Substitutions in a nanobody against a Dorcoceras hygrometricum protein

The target was a No apical meristem-associated C-terminal domain-containing protein from Dorcoceras hygrometricum, possibly a single domain of it.

Target sequence: MKEGHRDLLNVLQQGSTDLQQNYDIRMLELQNEKKKLEIQQQKIALATLQEENKILYIDLNTIGEPEVRDMVRKERAKILQKRNAARDQQEHETFGNYFGDLGGSGSNLGDY

Starting nanobody (VHH): EVQLVESGGGLVQAGGSLRLSCVASGIINFINLAAWYRQPPGNERDWVATIFGESTYEADSVKGRFTVSRDNAKNTLYLQMNSLEPEDTATYYCWDYFNRIWGQGTLVTVSS

This is the structural model for those sequences.
């Protein structure tokens, strides 16, 4: 008598549980793909830094063509400008966090 | 050990096009800073084009006609040569600025 109602209710509850488990699996898959993308981006960034280091460490006097030497000099300047901007941003974030703990009121060090 | 191998040279009519390739072995991303040079018969070796990162630089004599590019997956440097003139007749070499090595060259002959 009441087993028929319970069996139907169990089927409906099992369907809802299955949908939730499928959703959870798909969310984990998306999180894993996000992590794979982040790792790939880190590998590309590392490869970029390594190639930039080759440019920064070449002796310009070993480049025989003045036009090529000037182009390398300009690109080195771009690399250094990019790295100085990144270093300043990192120091700003670290410095702001440090003084945020110490000062607490109206520190202007985070404004730059 | 690093080796550079050029290919794609040959005989072409004036106004024609060729694409040269330079395949590198023994290094990863050799083509981040690399160049094409050419040596006309009986003359000194002249700079043609340089690729550095996403930037390209061409000698005035070939600007607008020649395009340097790369394929990192194949570790290959390309030179697309359009609107060829008899003055473009030369042996073309690729150059690796870091290892200071030349390829063996590929001959391009442009007939009038």
């Amino acid at each position: 008598m009441k087993e028929g109602h319970r069996d139907l209710l169990n089927v409906l509850q099992q369907g809802s549980t299955d949908l939730q488990q499928n959703y959870d699996i798909r969310m984990l898959e998306l999180q894993n793909e996000k992590k794979k993308l982040e790792i790939q981006q880190q590998k590309i960034a590392l490869a970029t830094l390594q190639e930039e280091n080759k440019i920064l460490y070449i002796d310009l006097n070993t480049i025989g063509e003045p036009e090529v030497r000037d182009m390398v000099r300009k690109e080195r300047a771009k690399i250094l400008q990019k790295r100085n901007a990144a270093r300043d941003q990192q120091e700003h974030e670290t410095f702001g966090n440090y003084f945020g703990d110490l000062g607490g009121s109206g520190s202007n060090l985070g404004d730059y | 050990e690093v080796q550079l191998v050029e290919s794609g040279g040959g005989l072409v009519q004036a106004g024609g096009s060729l694409r040269l390739s330079c395949v590198a072995s023994g290094i990863i991303n050799f083509i981040n800073l690399a160049a094409w040079y050419r040596q006309p018969p009986g003359n000194e070796r002249d700079w043609v084009a340089t690729i550095f990162g996403e930037s390209t630089y061409e000698a005035d004599s070939v600007k607008g006609r020649f395009t340097v590019s790369r394929d990192n997956a194949k570790n290959t440097l390309y030179l697309q040569m359009n609107s060829l003139e008899p003055e473009d007749t030369a042996t073309y070499y690729c150059w690796d600025y870091f290892n200071r090595i030349w390829g063996q060259g590929t001959l391009v002959t442009v007939s009038s």

The site lay between target residues E51 and K78, on helices and the loop joining them, and mixed nonpolar with charged side chains. Numbering is sequential along each chain and follows no antibody scheme. All structures and outcomes were computed, not measured, so each effect on binding reflects how a predictive model rated the interface. Every mutant was made from the running best and compared with it.

1. Y57V changed a CDR2 residue whose contacts were unknown, since the starting design had no reliable pose. The mutant outperformed the start in silico and became the running best. V57 rested against target E67 and M71, where a side chain less bulky than tyrosine may have fitted more easily.

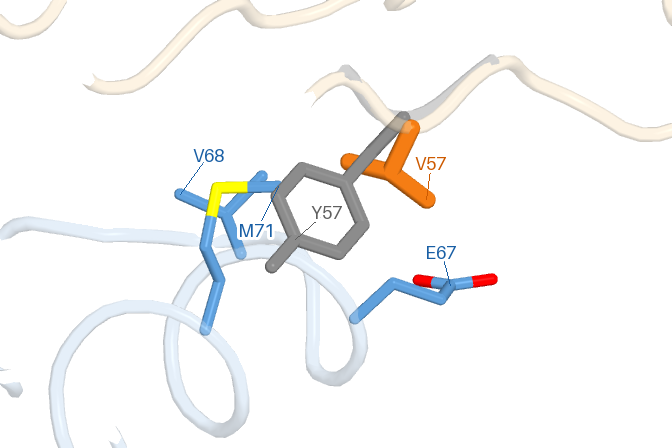
Y57V beside target E67, V68 and M71, with the old binder laid onto the new pose, the old side chain gray, the new one orange and target residues blue. Here and below, any dashes link polar atoms that lie close in one sampled model; a bond that most other predictions lack is treated as absent in the text.

2. N32Y replaced a CDR1 asparagine that grazed target I55. It ranked worse and was dropped. Y32 made fuller contact with I55, so the contacts did not explain the decline.

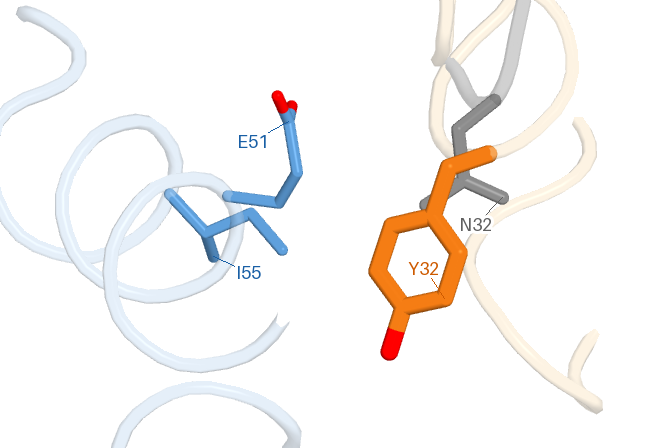
N32Y with target E51 and I55.

3. T56P altered a CDR2 threonine in light contact with target M71. The ranking was essentially unchanged, and T56 stayed. P56 had no consistent target contact, and binder W47 lost its contact with target E67. Neither interaction appeared essential.

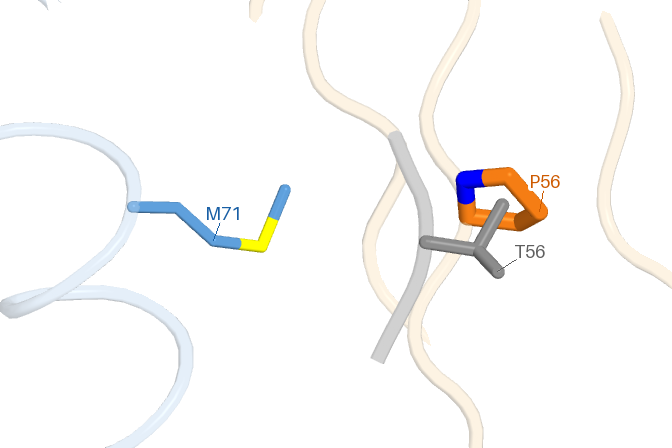
T56P near target M71.

4. Y97L+F98L exchanged both CDR3 aromatics: Y97 lay against target I63 and V68, and F98 against target K54, I55 and I58. The pair underperformed in silico and was discarded. No reliable pose remained. At least one ring probably supplied packing that leucine could not, though this mutant could not show which.

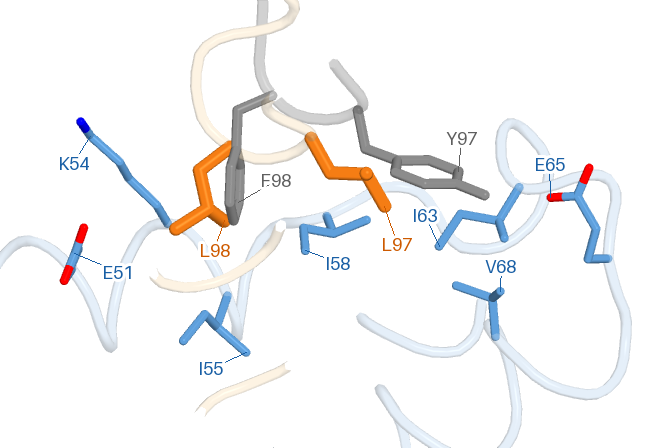
Y97L+F98L with target K54, I55, I58, I63 and V68.

5. L33I+F52D changed CDR1 L33, which brushed target I58, V68 and V72, and CDR2 F52, which sat against target I55, M71, V72 and E75. This mutant ranked far worse and was rejected. Its pose was uncertain. Aspartate would plausibly be costly among nonpolar residues and beside the like-charged E75, but its effect was not separated from that of L33I.

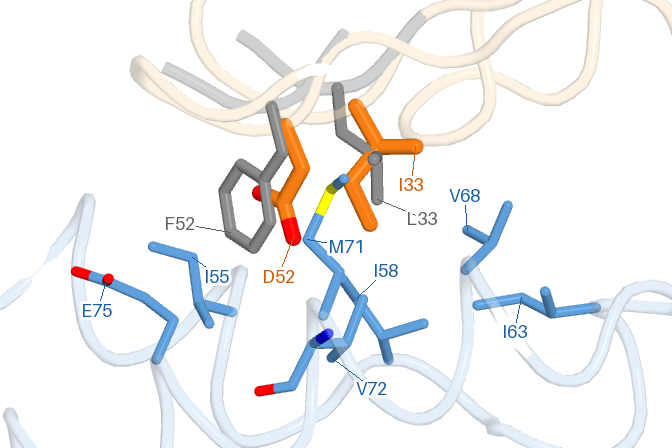
L33I+F52D laid onto the earlier design's pose, with target I55, I58, V68, M71, V72 and E75.

6. T50G removed a CDR2 side chain that contacted target V68. The design ranked worse, so T50 was retained. The binder could no longer be placed with confidence, perhaps because glycine left a gap over V68 or loosened the backbone.

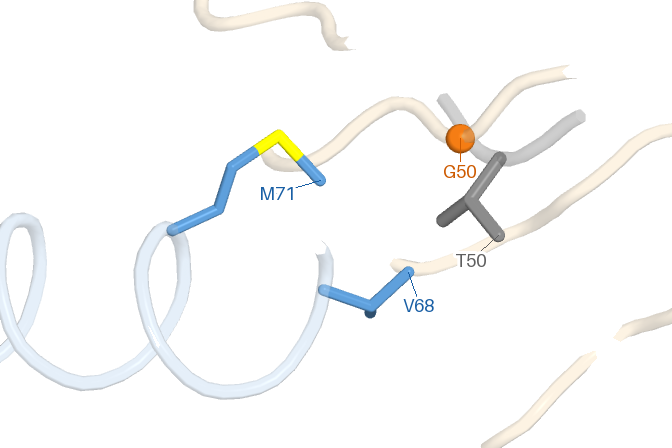
T50G with target V68 and M71.

7. Y97S put a small polar residue in place of the CDR3 ring touching target I63 and V68. It underperformed by a wide margin in silico and was set aside. No dependable pose emerged. Serine retained a hydroxyl, suggesting that the ring was the important part of tyrosine.

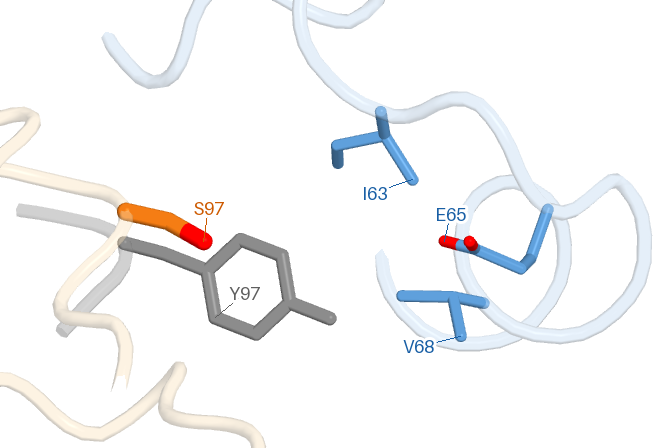
Y97S with target I63, E65 and V68.

8. F98L alone replaced the CDR3 phenylalanine lying on target K54, I55 and I58. It ranked about level with the running best, which kept F98. Leucine still reached K54 and I58, though not I55, and this apparently sufficed. The decline in mutant 4 therefore probably came from Y97L, or from losing both rings together.

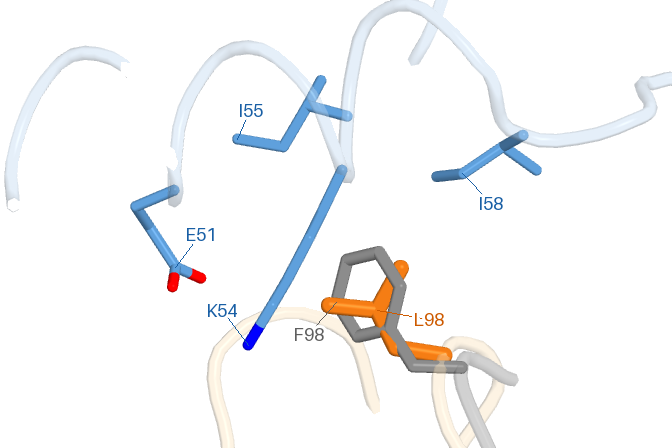
F98L with target E51, K54, I55 and I58.

9. Y97D introduced an acid where tyrosine met target I63 and V68. The result ranked far worse and was not kept. The pose became unreliable. Aspartate probably could not cover these nonpolar residues, and nearby target E65 may have repelled it.

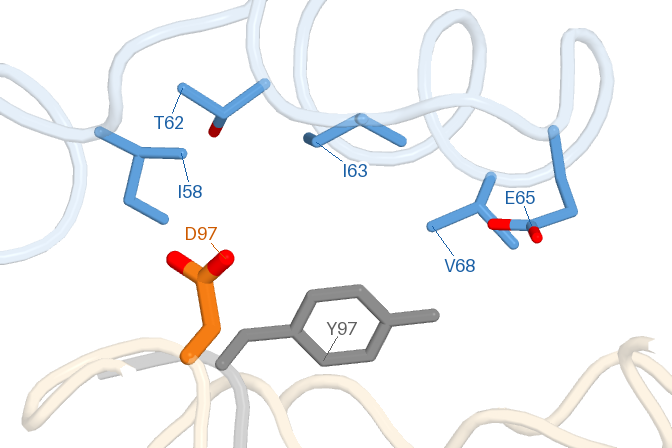
Y97D with target I58, T62, I63, E65 and V68.

10. N32Y+F98Y changed the CDR1 residue skimming target I55 and added a hydroxyl to the CDR3 ring on target K54, I55 and I58. The combination underperformed in silico and was dropped. Y32 leaned on I55, Y98 retained only K54, and binder W47 lost target E67. Since N32Y had ranked worse alone, the effect of F98Y remained unclear.

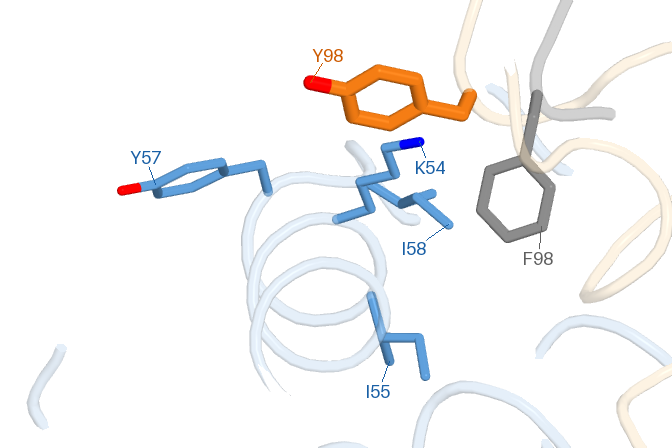
F98Y with target K54, I55, Y57 and I58.

11. Y97E placed a longer acid at the CDR3 position facing target I63 and V68. It ranked worse, and Y97 stayed. E97 only grazed target T62 and I63 and no longer reached V68. Its extra methylene may have made it less disruptive than aspartate, while still a poor replacement for the ring.

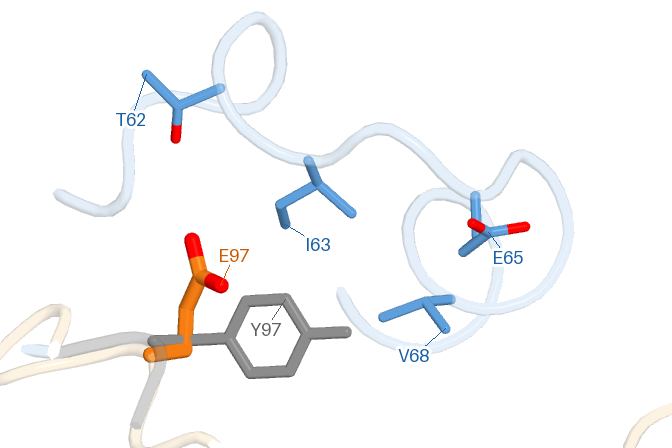
Y97E with target T62, I63, E65 and V68.

12. V57Q swapped the CDR2 valine on target E67 and M71 for a longer, polar residue. The ranking barely moved, and V57 was retained. Q57 touched the same residues, so this position apparently accepted either polar or nonpolar side chains smaller than tyrosine.

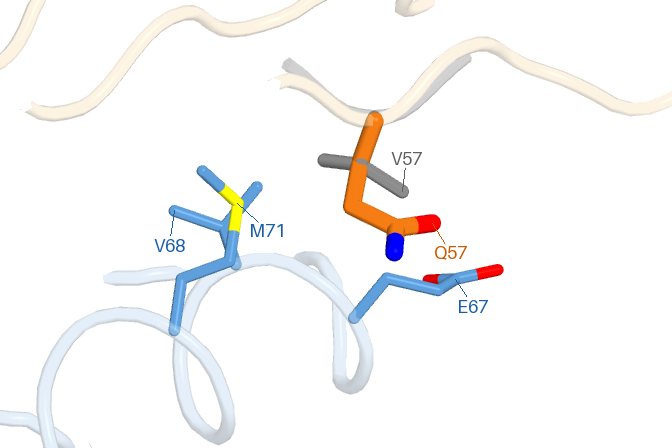
V57Q with target E67, V68 and M71.

13. N29G+L33F changed two CDR1 residues: N29 had no consistent target contact, while L33 lightly touched target I58, V68 and V72. The pair ranked better, and both substitutions entered the running best. G29 also made no lasting contact, but F33 settled against I58, V68 and V72 and reached target I63. Binder T50 gained target M71. Fuller coverage of the nonpolar patch by the ring was the likeliest reason, although glycine might have helped through loop shape.

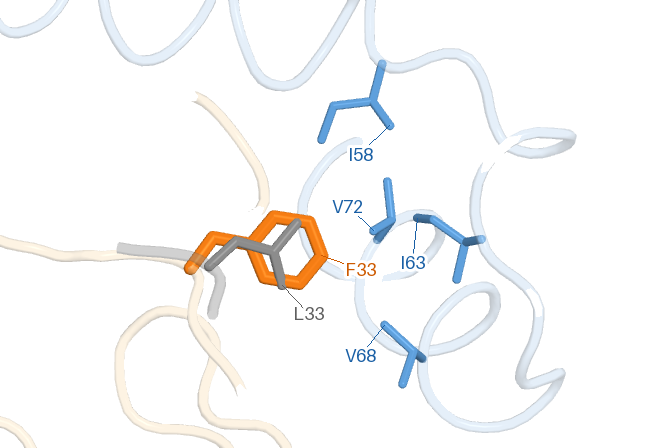
L33F with target I58, I63, V68 and V72.

14. T50V+F52I altered CDR2 T50, now on target V68 and M71, and F52, on target I55, M71, V72 and E75. In silico it underperformed heavily and was discarded. I52 kept the same partners, but V50 only brushed V68 and M71. Binder W47 and Y97 lost target V68, and binder V57 lost target E67. Meanwhile binder F30 and N32 met target E51, with N32 hydrogen-bonding to its backbone. The binder seemed to have shifted toward E51 at the expense of V68, an effect attributable to neither substitution alone.

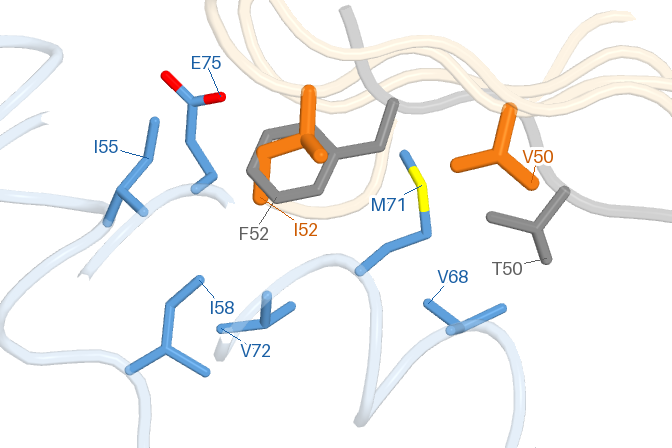
T50V+F52I with target I55, I58, V68, M71, V72 and E75.

15. F52L replaced the CDR2 ring on target I55, M71, V72 and E75 with leucine. It outperformed the running best in silico and took its place. L52 kept those partners, while binder T50 lost target M71. The contacts alone did not explain the gain, but a smaller, flexible nonpolar side chain may have fitted the surface more closely.

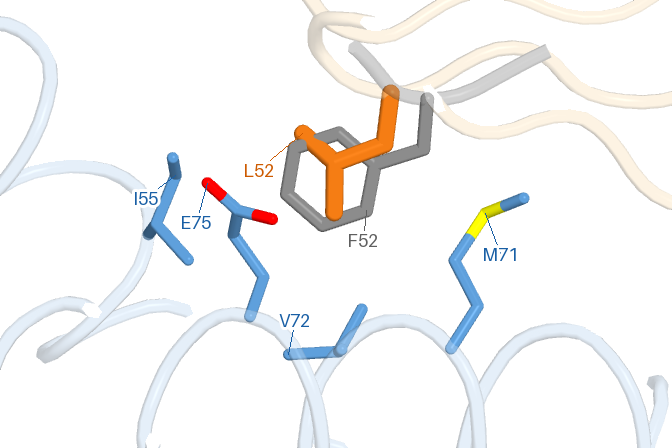
F52L with target I55, M71, V72 and E75.

16. N99R added a positive charge at a CDR3 position without lasting target contact. The mutant ranked about the same and was not adopted. R99 came near the like-charged target K54, apparently at little cost, perhaps because both could turn toward solvent.

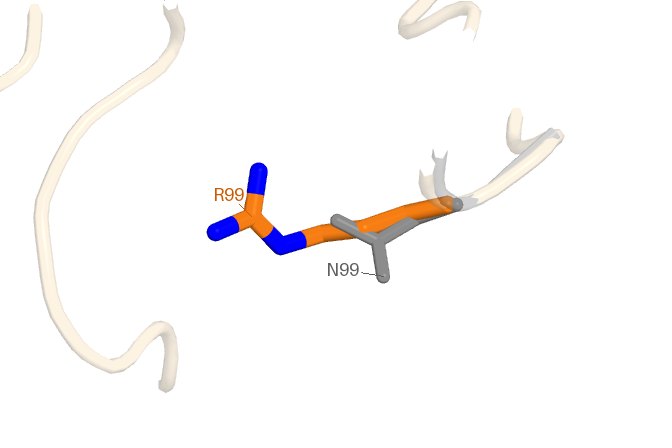
N99R, with no target residue close enough to be drawn.

17. L52W+Y97R changed CDR2 L52, on target I55, M71, V72 and E75, and CDR3 Y97, on target I63 and V68. This pair ranked worse and was rejected. W52 touched target I55, E75 and I79 but lost M71 and V72. R97 lay against target I58 and I63 and hydrogen-bonded to the backbone of target T62, but lost V68. Binder N32 gained a hydrogen bond to target E51, binder F33 traded target I63 for I55 and M71, and binder F98 lost target I58. The new hydrogen bonds probably could not offset the rearranged nonpolar packing, though neither substitution was tested alone.

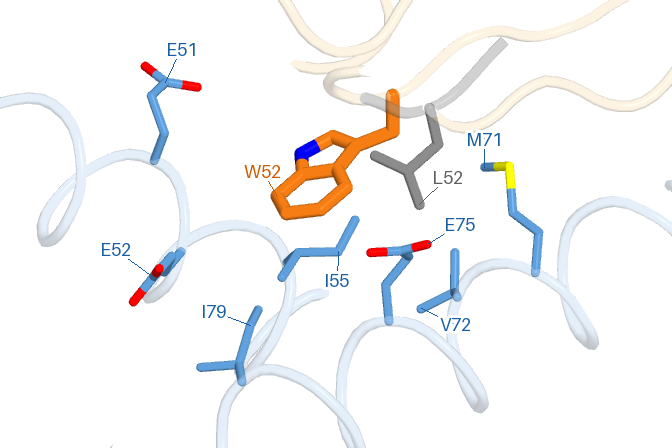
L52W with target E51, I55, M71, V72, E75 and I79.

The best design overall was mutant 15, carrying N29G+L33F+F52L+Y57V. It ranked far better than the start, and its predicted interface was moderately confident.

Final sequence: EVQLVESGGGLVQAGGSLRLSCVASGIIGFINFAAWYRQPPGNERDWVATILGESTVEADSVKGRFTVSRDNAKNTLYLQMNSLEPEDTATYYCWDYFNRIWGQGTLVTVSS

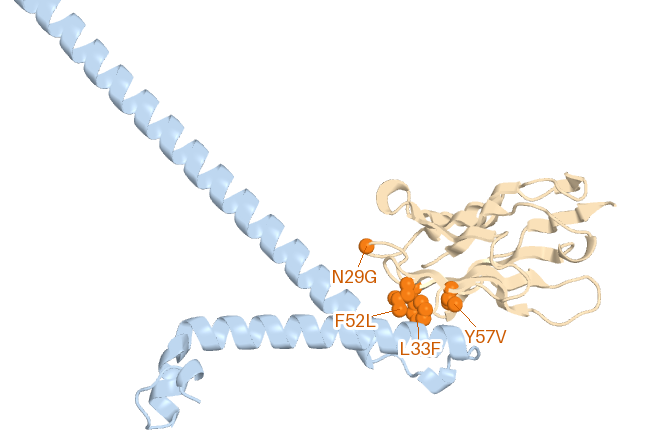
The final complex, with the target pale blue, the binder pale orange and side chains that differ from the start as orange spheres.

The predictions favored a binder that covered the target's nonpolar patch of I55, I58, I63, V68, M71 and V72. They preferred tyrosine at binder position 97, over I63 and V68, and leucine at 52, over I55, M71 and V72. Phenylalanine at 33 spanned the middle of the patch, although it was tested only alongside G29. Threonine at 50 supported the packing on V68. Binder position 98 accepted phenylalanine or leucine, and 57 accepted valine or glutamine. Framework W47 lay against target E65, E67 and V68, and framework Y37 hydrogen-bonded to E65, but neither was varied.

The predictions disfavored small or acidic residues at binder position 97, glycine at 50, and tyrosine at 32 or 57. Aspartate, isoleucine and tryptophan at 52 also fared poorly, though only in paired substitutions. Mutants that gained hydrogen bonds to target E51 while losing packing on V68 ranked worse, so the predictions favored keeping the nonpolar center well covered.